# Side-chain swaps in a minibinder against a bacterial SET domain-containing protein

The target is a bacterial SET domain-containing protein.

Target sequence: MPDAIDAKESDYLYTKESQLPDAGKGLYTSIDIFKDEVISIFKGEVLTDKEAARRAKAHEDGYFINMLDGSILDSKNVFCFARYANDSQGLKKTSFSYNAEIHLDDEERVCLVALKKIKSGEEIFCSYGKKYWQKFKKNLTV

Starting binder: RFFTKEERKEIFKEALEEMEKLAKELGFPPPRPVPFLGPNPGVYFFKFVSKDGKVYYFEYEVEDQ

Predicted complex (target, then binder):
């Protein structure tokens, strides 16, 4: 279903300051990306249940990737471009709409997929989901 | 509590069965489960695509009562 881009991610993806206020780095493309193309593959450290529980209790789980087979990957300390895609509507409503979604590729890898054409130079945004932001807000008030 | 990998697999199976039932009741094709980001294992997203092509996401969460 999603189409792979015939290039290395570093050839067309880059990070710089996000257009969202106070969001730090964002993810950008240097080429046009077309609807249904795979933008980037998430990468992370495969965690044991013990380590995942420890990090979750310490509120160090913001970069967890919850796999359908029950595995948890943590992308916090493993570089991947995908983790830099910000949620443009998550914490605060903005004028930037989503142009990507979190999905699986043909090899069942977690990836960003373009929802529509993304022009060269544009920032890439995807939804993290409502439950992500509910938990994020709880952690701030504790 | 924090679920084990085996518990998360079982929760996913139960969630999928519930979402497939919901899809049948609503007249949708079977939903596609998707992975998700975030701090709490045991929440699953399901992508529903209606017959006219509209996309809906449902979140299944075990820790709610």
């Amino acid at each position: 279903m999603p189409d792979a881009i015939d290039a290395k991610e570093s050839d067309y993806l880059y990070t710089k300051e996000s257009q969202l206020p106070d969001a730090g780095k964002g993810l950008y493309t240097s080429i046009d990306i077309f609807k249904d193309e795979v933008i980037s593959i998430f990468k992370g450290e495969v965690l044991t249940d013990k380590e995942a529980a420890r990090r979750a209790k310490a509120h160090e789980d913001g970069y967890f990737i919850n796999m359908l087979d029950g595995s948890i990957l943590d992308s916090k300390n493993v570089f991947c471009f995908a983790r830099y895609a910000n949620d443009s509507q998550g914490l605060k409503k903005t004028s930037f709409s989503y142009n990507a979604e979190i999905h699986l590729d043909d090899e069942e890898r977690v990836c960003l997929v373009a929802l529509k054409k993304i022009k060269s130079g544009e920032e890439i945004f995807c939804s993290y989901g409502k439950k992500y932001w509910q938990k994020f807000k709880k952690n701030l008030t504790v | 509590r924090f679920f084990t990998k085996e518990e998360r697999k079982e929760i996913f199976k139960e969630a999928l069965e519930e979402m497939e039932k919901l899809a049948k009741e609503l007249g949708f094709p079977p939903p596609r489960p998707v992975p998700f980001l975030g701090p709490n294992p045991g929440v699953y997203f399901f992508k529903f695509v209606s017959k006219d092509g509209k996309v809906y996401y449902f979140e299944y969460e075990v820790e709610d009562q």

All structures and binding effects here are predictions, not experimental findings.

## Design 1: P35->F/F36->K

Against this target, P35->F/F36->K is predicted to be a far better binder than the starting sequence. In the binder's loop, P35 touches target H103, L104 and V110. F35 keeps these, reaches target I65, L68 and I102, and makes backbone hydrogen bonds to target I102 and Y128. Its ring probably fills a hydrophobic patch that proline only partly covers. Next door, K36 rests against target Y128, whereas F36 contacts target N66.

The binder also shifts, and neither swap can take sole credit. This design becomes the parent sequence, the one that later swaps modify until another outperforms it.

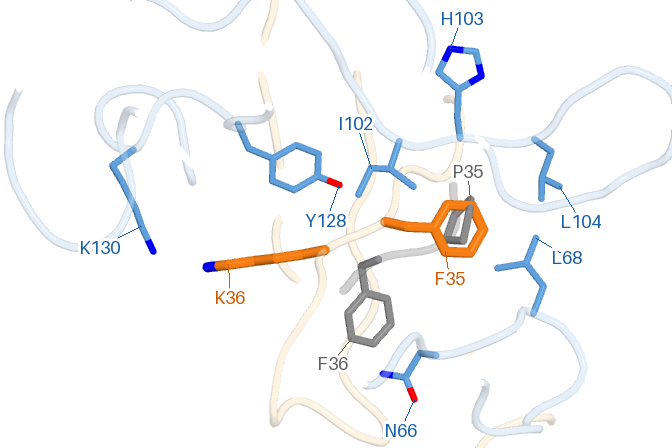
P35->F/F36->K, with old side chains in gray, new ones in orange, and target residues including L68, I102 and Y128 in blue. Only one of the repeated predictions is pictured each time, with dashes for its possible hydrogen bonds; the text follows the consensus of the predictions, so the two can differ.

## Design 2: K5->R/N40->P

K5->R/N40->P versus the parent sequence: stronger predicted binding. In the binder's first helix, R5 keeps lysine's contacts with target D49, G70 and S71, and turns simple contact with target D69 into a salt bridge. In the loop, P40 retains asparagine's backbone hydrogen bond to target N66. The charge pair or a stiffer loop could explain the gain. Both swaps enter the parent sequence.

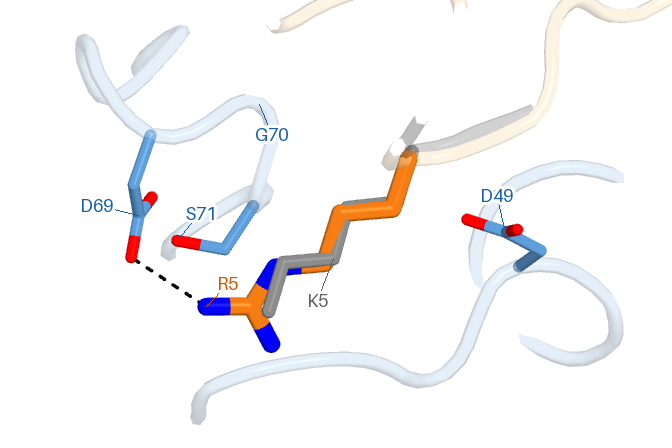
K5->R beside target D49, D69, G70 and S71.

## Design 3: V34->I/L37->P

With V34->I/L37->P, predicted binding goes down. Binder V34 lies against target Y128, while I34 only grazes target E101 to H103. Binder L37 contacts target F42, Y63 and I65, which P37 trades for Y128. Proline probably lacks the reach for that hydrophobic cluster.

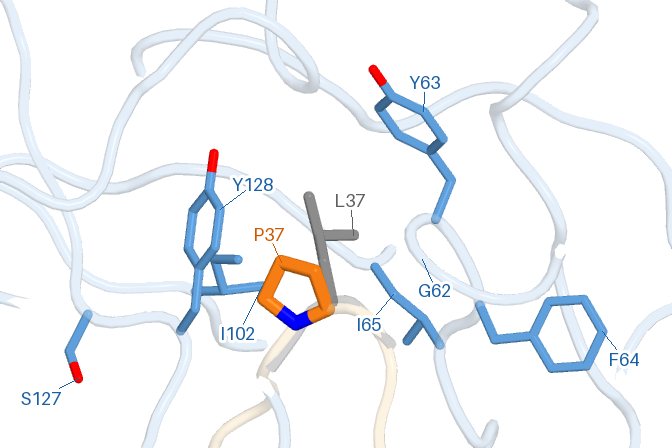
L37->P near target Y63, I65 and Y128.

## Design 4: Y56->I/V62->Y

The Y56->I/V62->Y variant is modelled as a worse binder than the parent sequence. Both positions lie in the binder's second strand, where neither Y56 nor I56 has a lasting target contact. V62 touches target L140, but Y62 finds no stable partner, and the binder shifts. The ring may be too bulky, or position 56 may matter through the binder's fold.

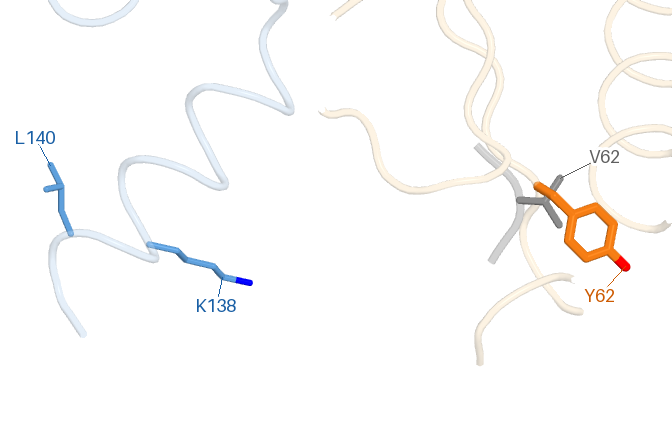
V62->Y near target K138 and L140.

## Design 5: F3->N/Y56->I

F3->N/Y56->I versus the parent sequence: weaker computed binding. Near the binder's N-terminus, F3 leans on target L140, whereas the small, polar N3 merely brushes target D49, and the binder moves. Lost hydrophobic contact is a plausible cause, although Y56->I, again without a steady contact, could contribute here and in design 4.

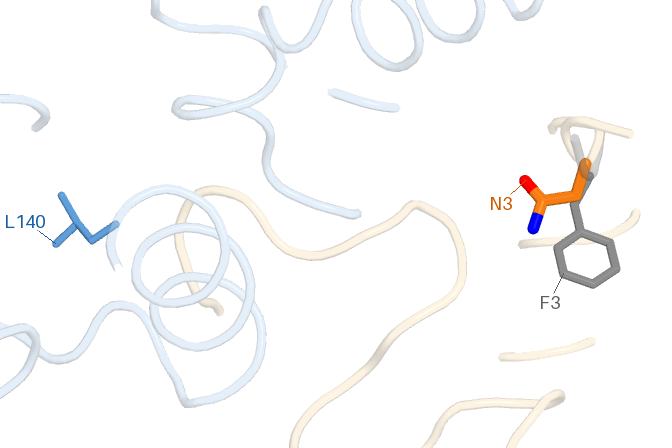
F3->N near target L140.

## Design 6: Y57->F/F58->Y

Predicted binding drops sharply with Y57->F/F58->Y. In the second strand, F57 keeps tyrosine's contacts with target W133 and Q134, but loses the hydrogen bond to E101 and the packing against Y128 and G129. Binder position 58 touches target Q134 with either ring. The missing hydroxyl at 57 is the more visible explanation, though the added one at 58 may also cost something.

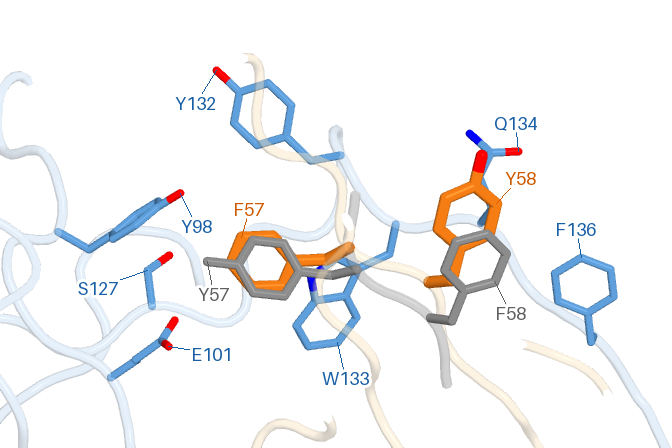
Y57->F/F58->Y with target E101, W133 and Q134.

## Design 7: F45->I/V55->W

The F45->I/V55->W variant is expected to be a far worse binder than the parent sequence. In the parent, F45 of the first strand meets target W133, and V55 of the second hardly reaches target Y132. The variant cannot be placed reliably on the target, so lost aromatic packing and crowding by the new tryptophan remain guesses.

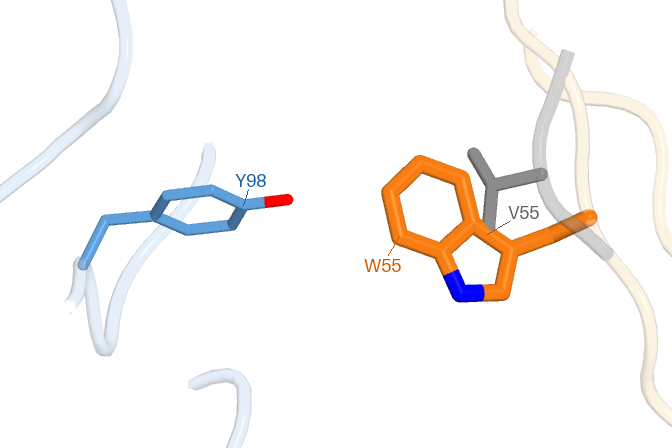
V55->W near target Y98.

## Design 8: R8->D/F35->D

R8->D/F35->D versus the parent sequence: much weaker predicted binding. Binder R8 normally forms a salt bridge with target D49 and a hydrogen bond to the target's G70 backbone, while binder F35 occupies the hydrophobic patch. No dependable complex emerges. Aspartate would plausibly repel target D49 from position 8 and be costly to bury at 35.

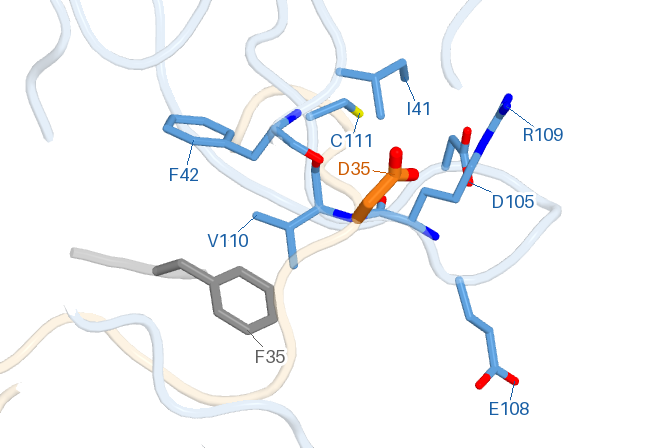
F35->D laid onto the parent's pose, with target F42, D105 and V110.

## Design 9: F35->Y/V62->Q

With F35->Y/V62->Q, computed binding falls steeply. Binder Y35 keeps most of phenylalanine's contacts but loses target V110 and the backbone hydrogen bond to Y128. Binder Q62 gives up target L140, and binder E59 loses its backbone pairing with target Q134. Both swaps add polarity at hydrophobic contacts, and either could be responsible.

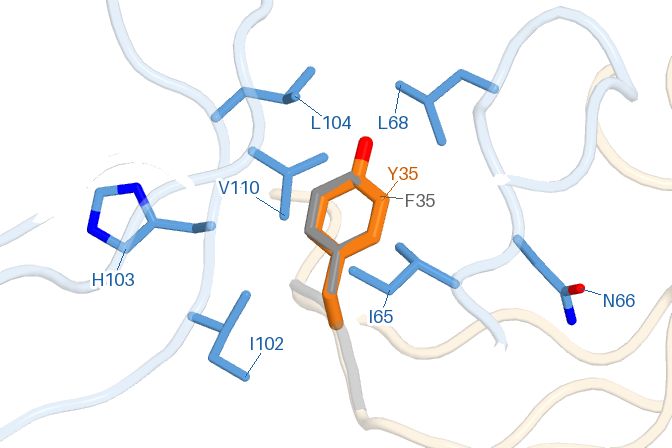
F35->Y among target I65, L68, I102 and V110.

## Design 10: K36->I/V55->M

The K36->I/V55->M variant is predicted to bind far worse than the parent sequence. Binder K36 lies along target Y128 and W133, with a backbone hydrogen bond to Y128, while binder V55 makes little contact. The variant's placement is uncertain. Branched isoleucine may fit those rings less well than flexible lysine, but methionine at 55 cannot be cleared.

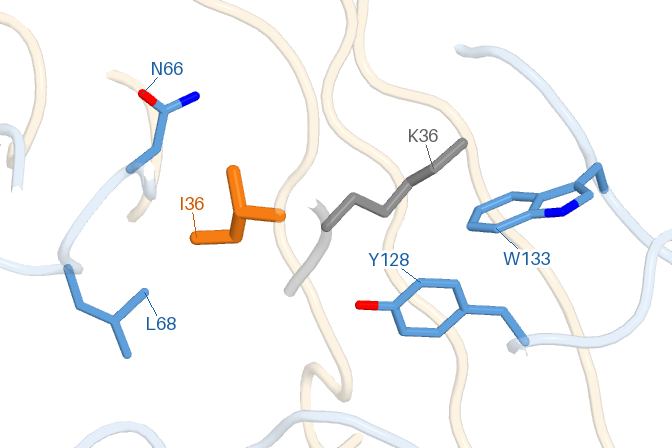
K36->I laid onto the parent's pose, near target Y128 and W133.

## Design 11: R32->L/F35->I

R32->L/F35->I versus the parent sequence: weaker modelled binding. In the binder's loop, L32 still touches target H103 but loses arginine's hydrogen bond to it and the salt bridge with target E101. Of phenylalanine's target partners, I35 retains only I102 and V110. Hydrophobic character alone seems insufficient to cover this patch.

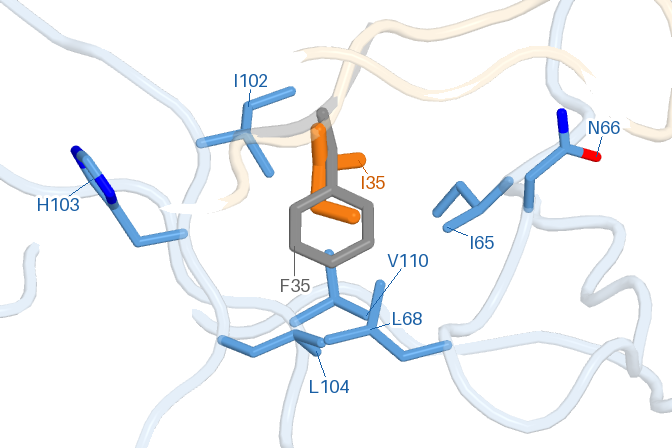
F35->I among target I65, L68, I102 and V110.

## Design 12: F45->Y/V55->P

Expected binding declines with F45->Y/V55->P. Binder position 45 loses target W133, neither new residue holds a steady contact, and the binder repositions. The hydroxyl may suit that aromatic contact poorly, or proline, which lacks a backbone NH, may disturb the second strand.

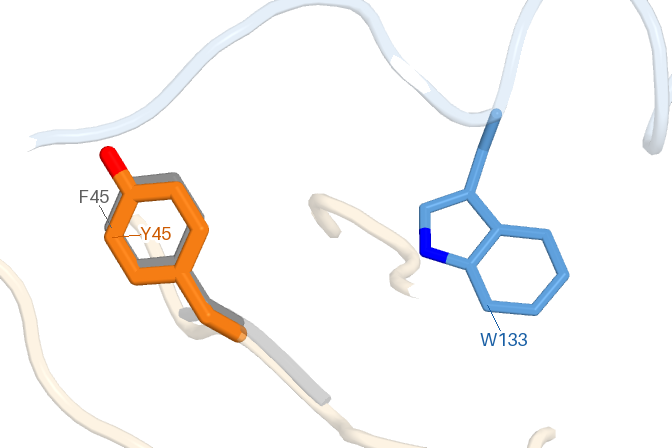
F45->Y beside target W133.

## Design 13: R5->P/R8->K

The R5->P/R8->K variant is computed to be a far worse binder than the parent sequence. The parent's R5 and R8 pair with target D69 and D49, respectively, and the variant has no trustworthy bound arrangement. Proline removes a charge and may distort the helix, while lysine keeps the charge but may not reproduce arginine's hydrogen bonding.

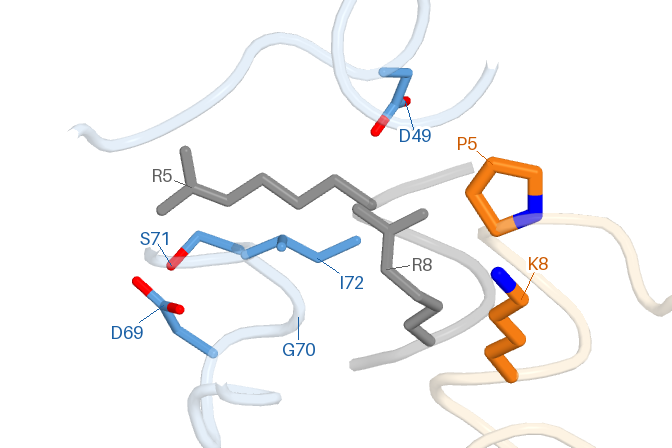
R5->P/R8->K laid onto the parent's pose, with target D49, D69 and G70.

## Design 14: F2->Y/E14->G

F2->Y/E14->G versus the parent sequence: far weaker predicted binding. Binder F2 touches target A52 and A53, and Y2 keeps only A53. In the first helix, G14 loses glutamate's salt bridge with target K138. Glycine also tends to destabilize helices, which may add to the damage.

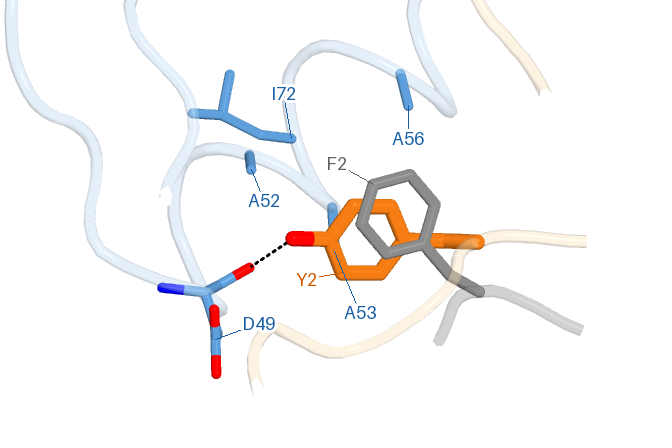
F2->Y near target A52, A53 and A56.

## Design 15: R5->K/P39->A

With R5->K/P39->A, predicted binding stays about the same. Binder K5 loses the salt bridge with target D69 but keeps D49, G70 and S71. Loop position 39 only skims target F64 and N66 with either residue. The bridge therefore looks dispensable, although a new one between binder E18 and target K138 may compensate. Neither swap is kept.

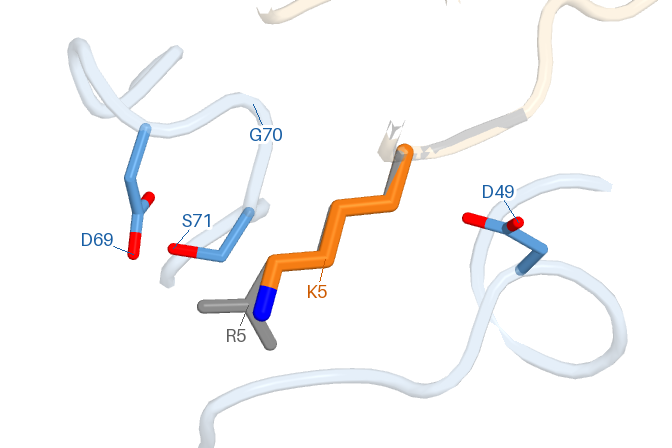
R5->K beside target D49, D69, G70 and S71.

## Design 16: Y60->V/E63->L

The Y60->V/E63->L variant is predicted to bind about as well as the parent sequence. In the second strand, V60 touches target F136 just as tyrosine does. L63 replaces glutamate's salt bridge to target K137 with packing, and keeps backbone pairing with target K138, though not L140. This stretch may depend more on its backbone than on particular side chains. The parent sequence is unchanged.

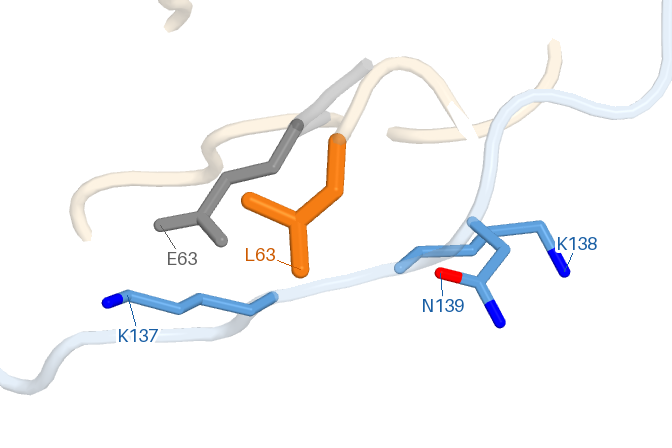
E63->L with target K137, K138 and N139.

## Design 17: R32->V/F58->Y

R32->V/F58->Y versus the parent sequence: much weaker computed binding. Binder V32 loses the salt bridge with target E101 and scarcely reaches H103. Binder Y58 keeps target Q134 and adds F136 and L140, without rescuing the design. Losing arginine is a likely cause, in line with design 11, but F58->Y also accompanies the large drop in design 6.

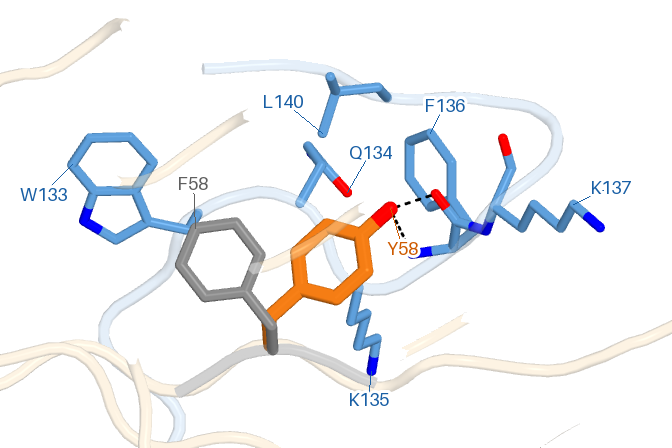
F58->Y near target Q134, F136 and L140.

## Design 18: V34->I/Y44->F

Modelled binding goes down with V34->I/Y44->F. In the first strand, F44 preserves tyrosine's contacts with target N66 and L68. Loop position 34 moves from target Y128 to E101, and the binder shifts. As in design 3, binder Y57 also loses target Y128, hinting that isoleucine disturbs this corner, though V34->I is never tested alone.

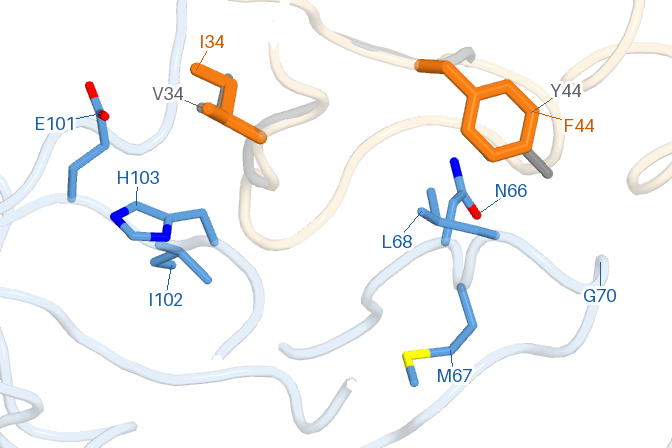
V34->I/Y44->F with target N66, L68 and E101.

## Design 19: E14->W/K47->R

The E14->W/K47->R variant is expected to be a worse binder than the parent sequence. Binder W14 forfeits the salt bridge with target K138 and gains no lasting contact. In the first strand, R47 retains lysine's salt bridge with target E101 but not its packing, and the binder shifts. As in design 14, losing the acid at 14 may be the cost.

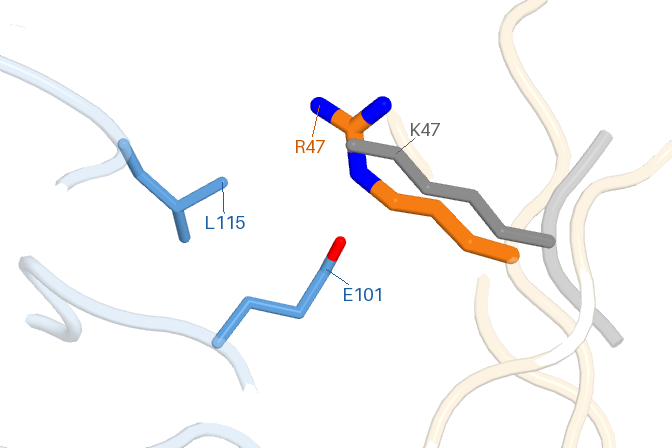
K47->R near target E101 and L115.

## The final sequence and what the target asks for

Design 2, carrying K5->R/P35->F/F36->K/N40->P, is the best overall. Its complex is confidently modelled, and it is predicted to bind far better than the starting sequence.

Final binder: RFFTREERKEIFKEALEEMEKLAKELGFPPPRPVFKLGPPPGVYFFKFVSKDGKVYYFEYEVEDQ

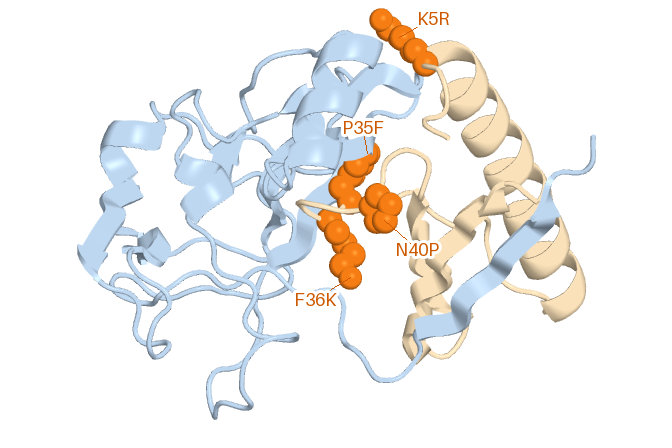
The final complex, with the target in pale blue, the binder in pale orange and the changed side chains as orange spheres.

Because the swaps come in pairs, preferences at single positions are inferences. In the binder's loop, the predictions favor phenylalanine at 35, against target I65, L68, I102 and V110. Around it they favor V34 and K36 on target Y128, and L37 on target F42, Y63 and I65.

They also favor complementary polar groups: binder R8 with target D49, binder E14 with target K138, and binder R32, K47 and Y57 with target E101. Toward the target's C-terminus, they favor binder F45 on target W133, hydrophobic binder F3 and V62 on target L140, and a second strand that pairs with the target's backbone from Q134 to L140.

Binder position 5 appears to accept lysine or arginine, and positions 39, 60 and 63 show some tolerance. The predictions argue against smaller or more polar residues at binder position 35, removing the charges at 8, 14 or 32, and placing proline at 5, 37 or 55. Even exchanges between phenylalanine and tyrosine deserve caution, since every design containing one is predicted to bind worse.